# Antibody Fv variants against a DUF1488 family protein

The target was a DUF1488 family protein from Burkholderiales: MSFDSCTDACERFELRFESLFVEGRALSFPCDAQGHVDLDALSERARCNYLYARAVVGREFRTPAVRHSELH

The starting binder was an antibody Fv: VH: QVQLQQSGPRLVRPSQTLSLTCAISGDSITNIDVTWSWIRQSPSRGLEWLGRTSYRGRWRDDYAVSVKSRITVNPDTSRNQFTLQLNSVTPEDTALYYCARAQFDPDLLLRPFDYWGQGTLVTVSS VL: QSALTQPASVSGSPGQSITISCTGTSSVQDFFALLSWYQQHPDKAPKVLLYEVSKRPSGVSSRFSGSKSGNTASLTISGLQAEDQADYHCSSPDSSLRWVFGGGTKLTVL

Backbone model:
Amino acid sequence: MSFDSCTDACERFELRFESLFVEGRALSFPCDAQGHVDLDALSERARCNYLYARAVVGREFRTPAVRHSELH
Amino acid sequence: QVQLQQSGPRLVRPSQTLSLTCAISGDSITNIDVTWSWIRQSPSRGLEWLGRTSYRGRWRDDYAVSVKSRITVNPDTSRNQFTLQLNSVTPEDTALYYCARAQFDPDLLLRPFDYWGQGTLVTVSS
Amino acid sequence: QSALTQPASVSGSPGQSITISCTGTSSVQDFFALLSWYQQHPDKAPKVLLYEVSKRPSGVSSRFSGSKSGNTASLTISGLQAEDQADYHCSSPDSSLRWVFGGGTKLTVL
Repeated sequence: MSFDSCTDACERFELRFESLFVEGRALSFPCDAQGHVDLDALSERARCNYLYARAVVGREFRTPAVRHSELH
Repeated sequence: QVQLQQSGPRLVRPSQTLSLTCAISGDSITNIDVTWSWIRQSPSRGLEWLGRTSYRGRWRDDYAVSVKSRITVNPDTSRNQFTLQLNSVTPEDTALYYCARAQFDPDLLLRPFDYWGQGTLVTVSS
Repeated sequence: QSALTQPASVSGSPGQSITISCTGTSSVQDFFALLSWYQQHPDKAPKVLLYEVSKRPSGVSSRFSGSKSGNTASLTISGLQAEDQADYHCSSPDSSLRWVFGGGTKLTVL
């Protein structure tokens, strides 16, 4: 978790996939303000998790949402 | 410790429904951190994953394309077991059938099959 | 036919190292980092040897190791022992999150 005090140009974002059915279960991935995840920046394991989460949107996860990655 | 105990008939006639049961001890069929699968093995095709059921707030099923039109995997929470139904069998469905559990890791959603049943050899013939 | 191809058989002598390959098609490329290896002795269910290509579950000997390069994963068994004689299967999810198994490799210890 990191806090960055900066202008809007320095903001960090994450793309968050929340479980449809299990409260508190979610996967998050660093992204730009438009929700684009740089797959090459992810570890192989994180890339697999991202591709999985994408594939089961609507079944296991809600439509992912971009949010600020501030304190976590 | 998790154990999967299989039961069901070993001879099924062509065009009938193959029906097998997998009873679970040491875990719950509603465990949100696992999936429950059927896998079969034959000399000609090796190991072949057939389908799964999993509980994620509701029941979800996924089936192999090759059998999707004929297969159902049903959970039974009262008996802590799940069943395989394969309709309209032919001799090509003769195989050793396994049930198996795979973990759902929060950091990695697709884990390999860590517990397997003992196997049931099902012969489809007249 | 399978999206994962293994040699049908491999042989080695006690004490040697052997390698079993598993080559995937494009349909398993996305999740190839999740590839697992299973050992199966006669009349027994498969048992996980390695997961995520190279990770060993508790209780699996360090003589078993794994790697991948491109679309090929390799299982290496060092210090080959008689009890290693078994069938070995690789497995990976495909792009539709369905499991695929290789055709299996019979290891004979001579």

HC and LC mark the binder's heavy and light chains, each numbered sequentially; residues with neither label belong to the target. Every structure and outcome here was computed, and nothing was measured in a laboratory.

The site combined a helical stretch, from E44 to A55, with loops carrying F21, V22, R25, R59 and E60. The light chain and CDR-H3 met the helical stretch, while CDR-H1 and CDR-H2 reached the loops. Each design was made from, and compared with, the best so far, called the baseline.

## HC D105L, HC P106L and HC L110V

Together, HC D105L, HC P106L and HC L110V were predicted to be damaging. HC D105 had formed a salt bridge with R45, whereas none of the new side chains held a steady contact. HC P106's light touch on L27 disappeared, as did LC L34's packing against C48. Losing the charge pair was a plausible cause, though it was not isolated.

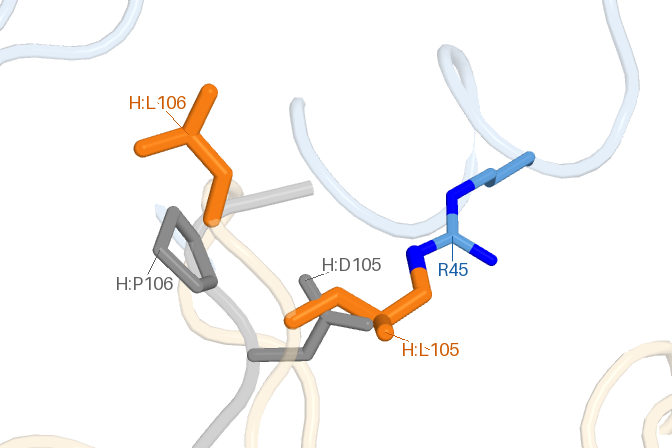
HC P106L and HC D105L near R45, with old side chains gray, new ones orange and target residues blue. Only one of the repeated predictions is pictured each time, with dashes for its possible hydrogen bonds; the description keeps to bonds found in a majority of the models.

## HC G57S and HC F104R

The pair HC G57S and HC F104R was predicted to be tolerated. Serine rested against F21, which glycine had only grazed. Arginine turned phenylalanine's faint contacts into a hydrogen bond with Y52 and a salt bridge with E60, while HC I32 left V22. The added contacts brought no net benefit, and the baseline stayed.

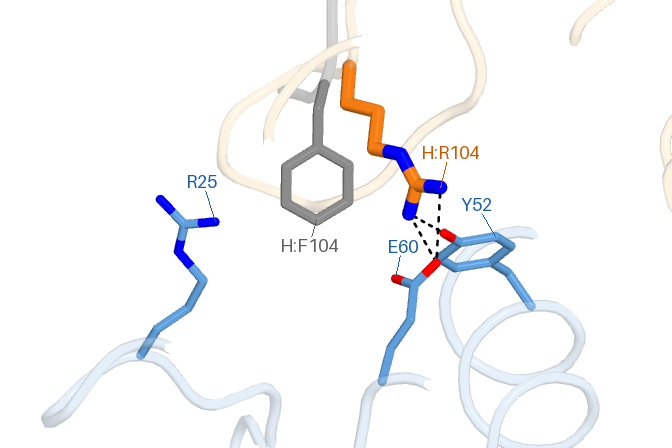
HC F104R with target R25, Y52 and E60.

## HC R58I and HC L110I

With HC R58I and HC L110I, the design came out level in the prediction. HC I58 took over arginine's packing against F21, suggesting that this contact needed no charge. HC I110 reached Y52, where leucine had lacked a steady partner. Neither replacement was kept.

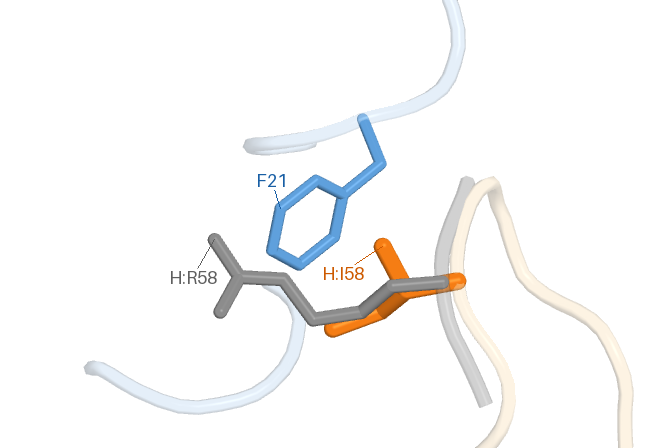
HC R58I beside target F21.

## HC L108D and LC L34Y

Combining HC L108D with LC L34Y was predicted to be severely damaging. The leucines had lain against R45 and C48, respectively; afterwards, the binder could not be placed reliably. Burying a carboxylate or crowding the helix with a ring might have been responsible, but there was no trustworthy structure to consult.

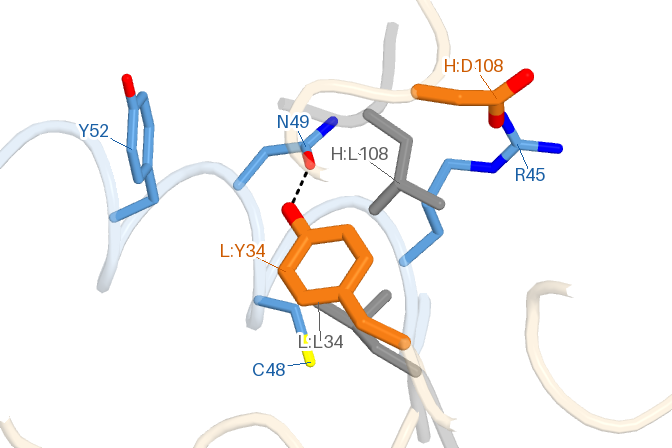
LC L34Y and HC L108D with target R45, C48, N49 and Y52.

## HC G57A, HC L108I and LC E52D

The design carrying HC G57A, HC L108I and LC E52D came out behind in the prediction. Alanine gained packing against F21, and the shorter LC D52 kept the salt bridge to R45. However, HC I108 only skimmed R45, and HC I32 lost V22. Isoleucine's earlier branching may have fitted R45 less well than leucine's shape.

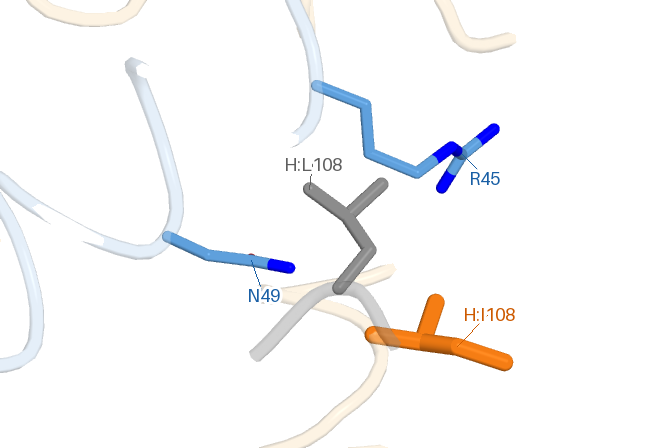
HC L108I with target R45 and N49.

## HC T35D and HC F104R

HC T35D with HC F104R was predicted to be advantageous, and both entered the baseline. HC position 35 had no steady contact before or after, and this time arginine had none either, where phenylalanine had brushed Y52 and E60. Elsewhere, HC L109 gained a backbone hydrogen bond with N49, and HC R56 lost its salt bridge to E60. An indirect effect on CDR-H3 was possible, but the contacts offered no clear explanation.

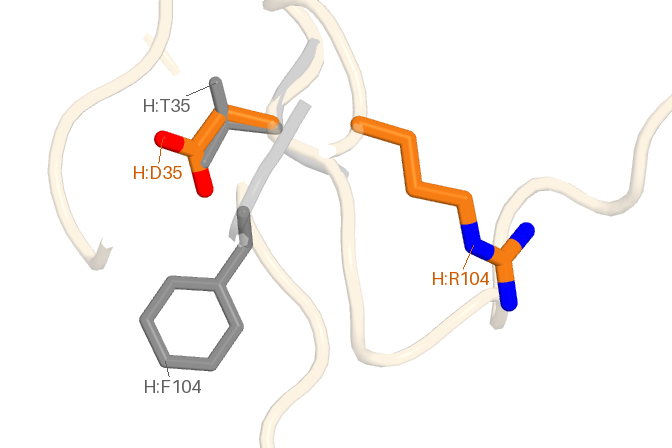
HC F104R and HC T35D, with the old binder laid onto the new pose and no target residue close enough to draw.

## HC L109I and LC F31I

In the prediction, HC L109I with LC F31I came out far behind. HC L109 had engaged N49 and Y52, and the LC F31 ring had covered C48, L51 and Y52. The new complex had no dependable arrangement. Both replacements remained hydrophobic, so shape or size probably mattered at one position or both.

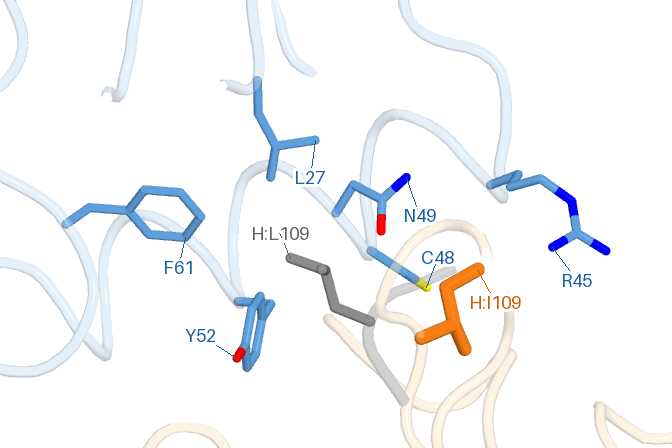
HC L109I with target L27, R45, C48, N49, Y52 and F61.

## LC L97I

LC L97I alone came out ahead in the prediction and was carried forward. Isoleucine touched Y52 and A55 just as leucine had. Farther away, HC R56 regained its salt bridge with E60 and HC P106 made a backbone hydrogen bond with N49, although LC K68 lost its pairing with E44 and HC R104 approached the like-charged R25. The altered branching may have settled the whole interface differently.

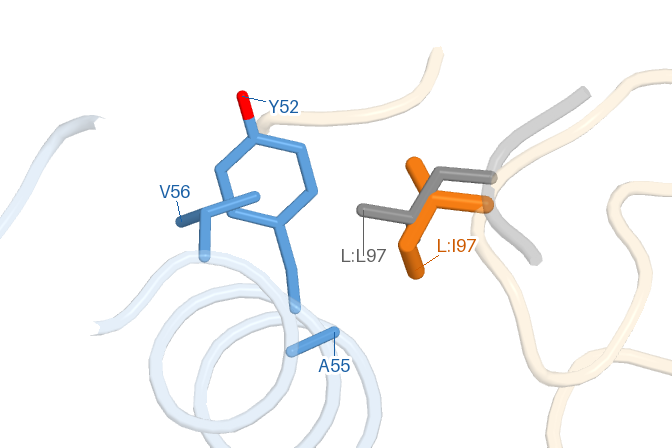
LC L97I with target Y52, A55 and V56.

## HC R60L

The single replacement HC R60L was predicted to be tolerated. In this baseline, arginine had hydrogen-bonded to Y52 and paired with E60, but also pressed against the positive R59. Leucine simply packed against E60. Relief from repulsion may have balanced the lost polar contacts, and the baseline stood.

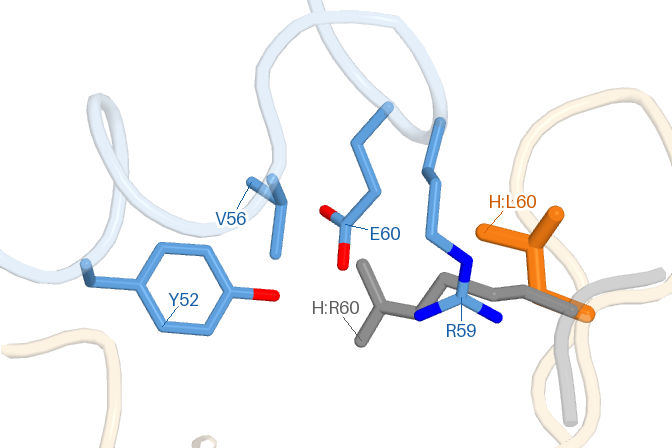
HC R60L with target Y52, V56, R59 and E60.

## HC V34A, HC R60L and LC Y51V

Made together, HC V34A, HC R60L and LC Y51V were predicted to be advantageous, giving a new baseline. Leucine again gave up arginine's polar contacts, now lying against both R59 and E60. HC position 34 had no steady contact either way, and LC V51 dropped tyrosine's marginal contact with R45. Since HC R60L alone had made little difference, the gain presumably involved at least one of its companions.

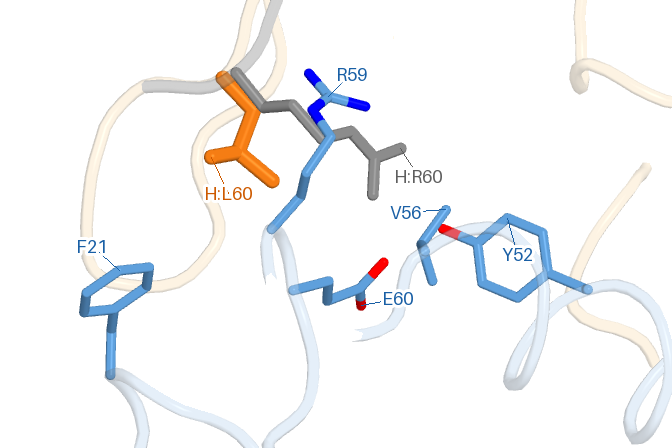
HC R60L with target F21, Y52, V56, R59 and E60.

## HC R58N

HC R58N came out even with the baseline in the prediction and was not retained. The smaller, neutral asparagine still met F21, while HC I32 moved from R25 to V22. Again, the aromatic ring seemed not to need a positive partner.

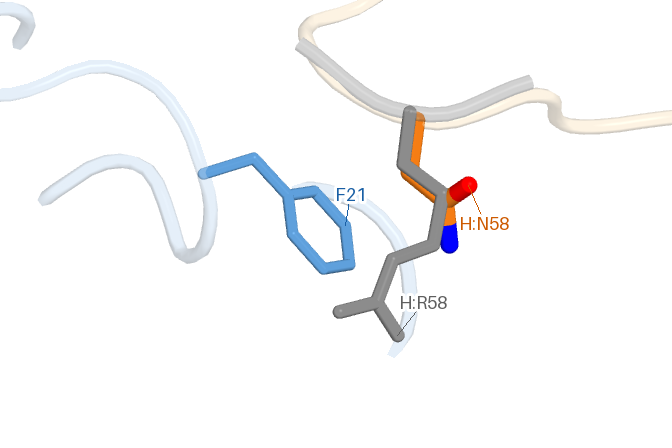
HC R58N beside target F21.

## HC R58W and LC A33F

Introducing HC R58W and LC A33F was predicted to be tolerated. Tryptophan preserved the F21 contact, and phenylalanine extended alanine's packing against E44 to R45 and C48. There appeared to be room for large rings but no net reward, so neither was kept.

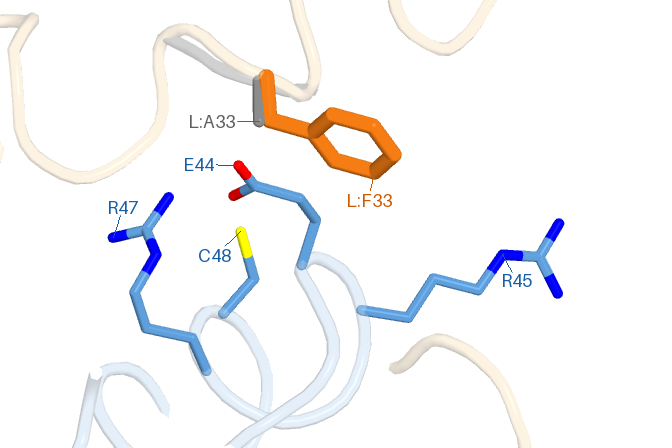
LC A33F with target E44, R45, R47 and C48.

## HC I32E, HC R58M and HC L108S

The combination of HC I32E, HC R58M and HC L108S came out behind in the prediction. Glutamate exchanged packing against R25 for a backbone hydrogen bond to it and contact with V22, and methionine stayed against F21. Serine only grazed R45 and N49, while LC D30 lost its backbone hydrogen bond with R47. Losing leucine's nonpolar bulk against R45 was a likely contributor, though not tested separately.

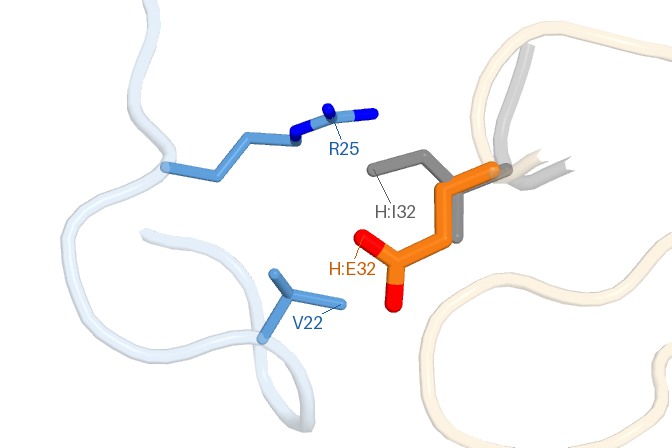
HC I32E with target V22 and R25.

## HC R58M

On its own, HC R58M was predicted to be tolerated, leaving the baseline unchanged. Methionine lay against F21 as arginine had, and HC I32 shifted from R25 to V22. This pointed to HC I32E or HC L108S as the likelier source of the preceding setback.

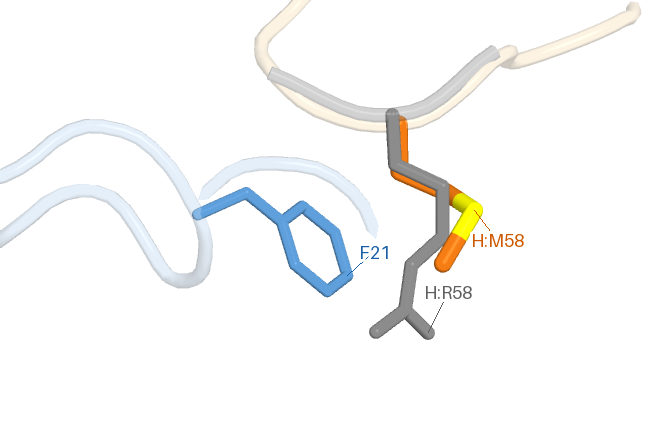
HC R58M beside target F21.

## HC L109V

The prediction put HC L109V level with the baseline, and it was not adopted. Valine preserved leucine's packing against L27, N49 and Y52, along with the backbone hydrogen bond to N49. Because valine branches like isoleucine, this cast suspicion on LC F31I in the earlier pairing, without clearing HC L109I.

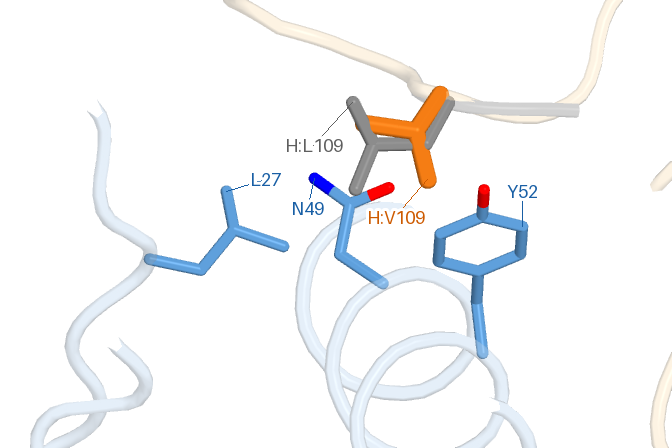
HC L109V with target L27, N49 and Y52.

## HC D33W and LC F31W

HC D33W with LC F31W was predicted to be damaging. LC W31 kept phenylalanine's contacts with C48 and L51 and also reached Y52. HC W33, however, surrendered the salt bridge to R25 and found no steady partner, and HC I32 lost R25 too. Releasing that arginine may have outweighed any benefit from the larger LC ring.

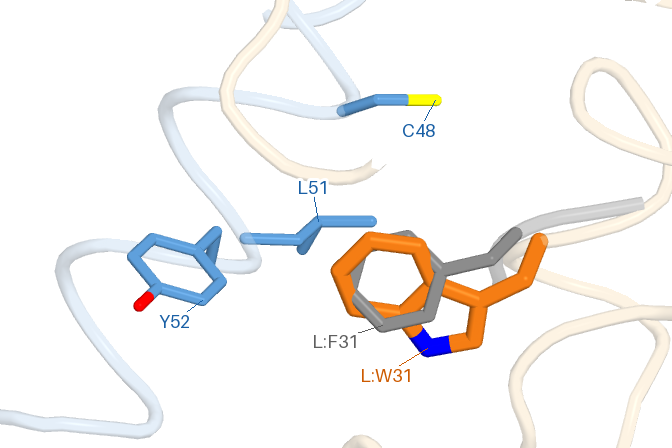
LC F31W with target C48, L51 and Y52.

## The best design and what the predictions favored

The best design carried HC V34A, HC T35D, HC R60L, HC F104R, LC Y51V and LC L97I. It came out far ahead of the start in the prediction, with a confidently modelled interface.

Its sequence was: VH: QVQLQQSGPRLVRPSQTLSLTCAISGDSITNIDADWSWIRQSPSRGLEWLGRTSYRGRWLDDYAVSVKSRITVNPDTSRNQFTLQLNSVTPEDTALYYCARAQRDPDLLLRPFDYWGQGTLVTVSS VL: QSALTQPASVSGSPGQSITISCTGTSSVQDFFALLSWYQQHPDKAPKVLLVEVSKRPSGVSSRFSGSKSGNTASLTISGLQAEDQADYHCSSPDSSIRWVFGGGTKLTVL

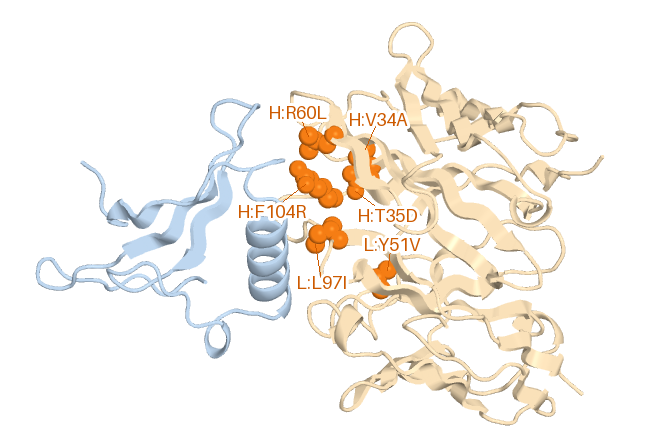
The whole final complex, with the target pale blue, the binder pale orange and side chains that differ from the start as orange spheres.

Along the helical stretch, the predictions favored well-fitted hydrophobic side chains: HC L108 against R45, LC F31 and LC L34 against C48, leucine or valine at HC 109, and isoleucine over leucine at LC 97, beside Y52 and A55. Backbone hydrogen bonds tied CDR-H3 to N49.

Around that core, the favored design paired acids with target arginines: HC D33 with R25, HC D62 with R59 and LC E52 with R45. HC R56 and HC R104 ended up paired with E60, beside the nonpolar HC L60. HC position 58 accepted varied side chains against F21, and extra contacts alone did not ensure a gain.

The predictions argued against replacing HC L108 or LC F31, or exchanging HC D33 or HC D105 for hydrophobic residues. Every such design fell behind, although each also carried other replacements.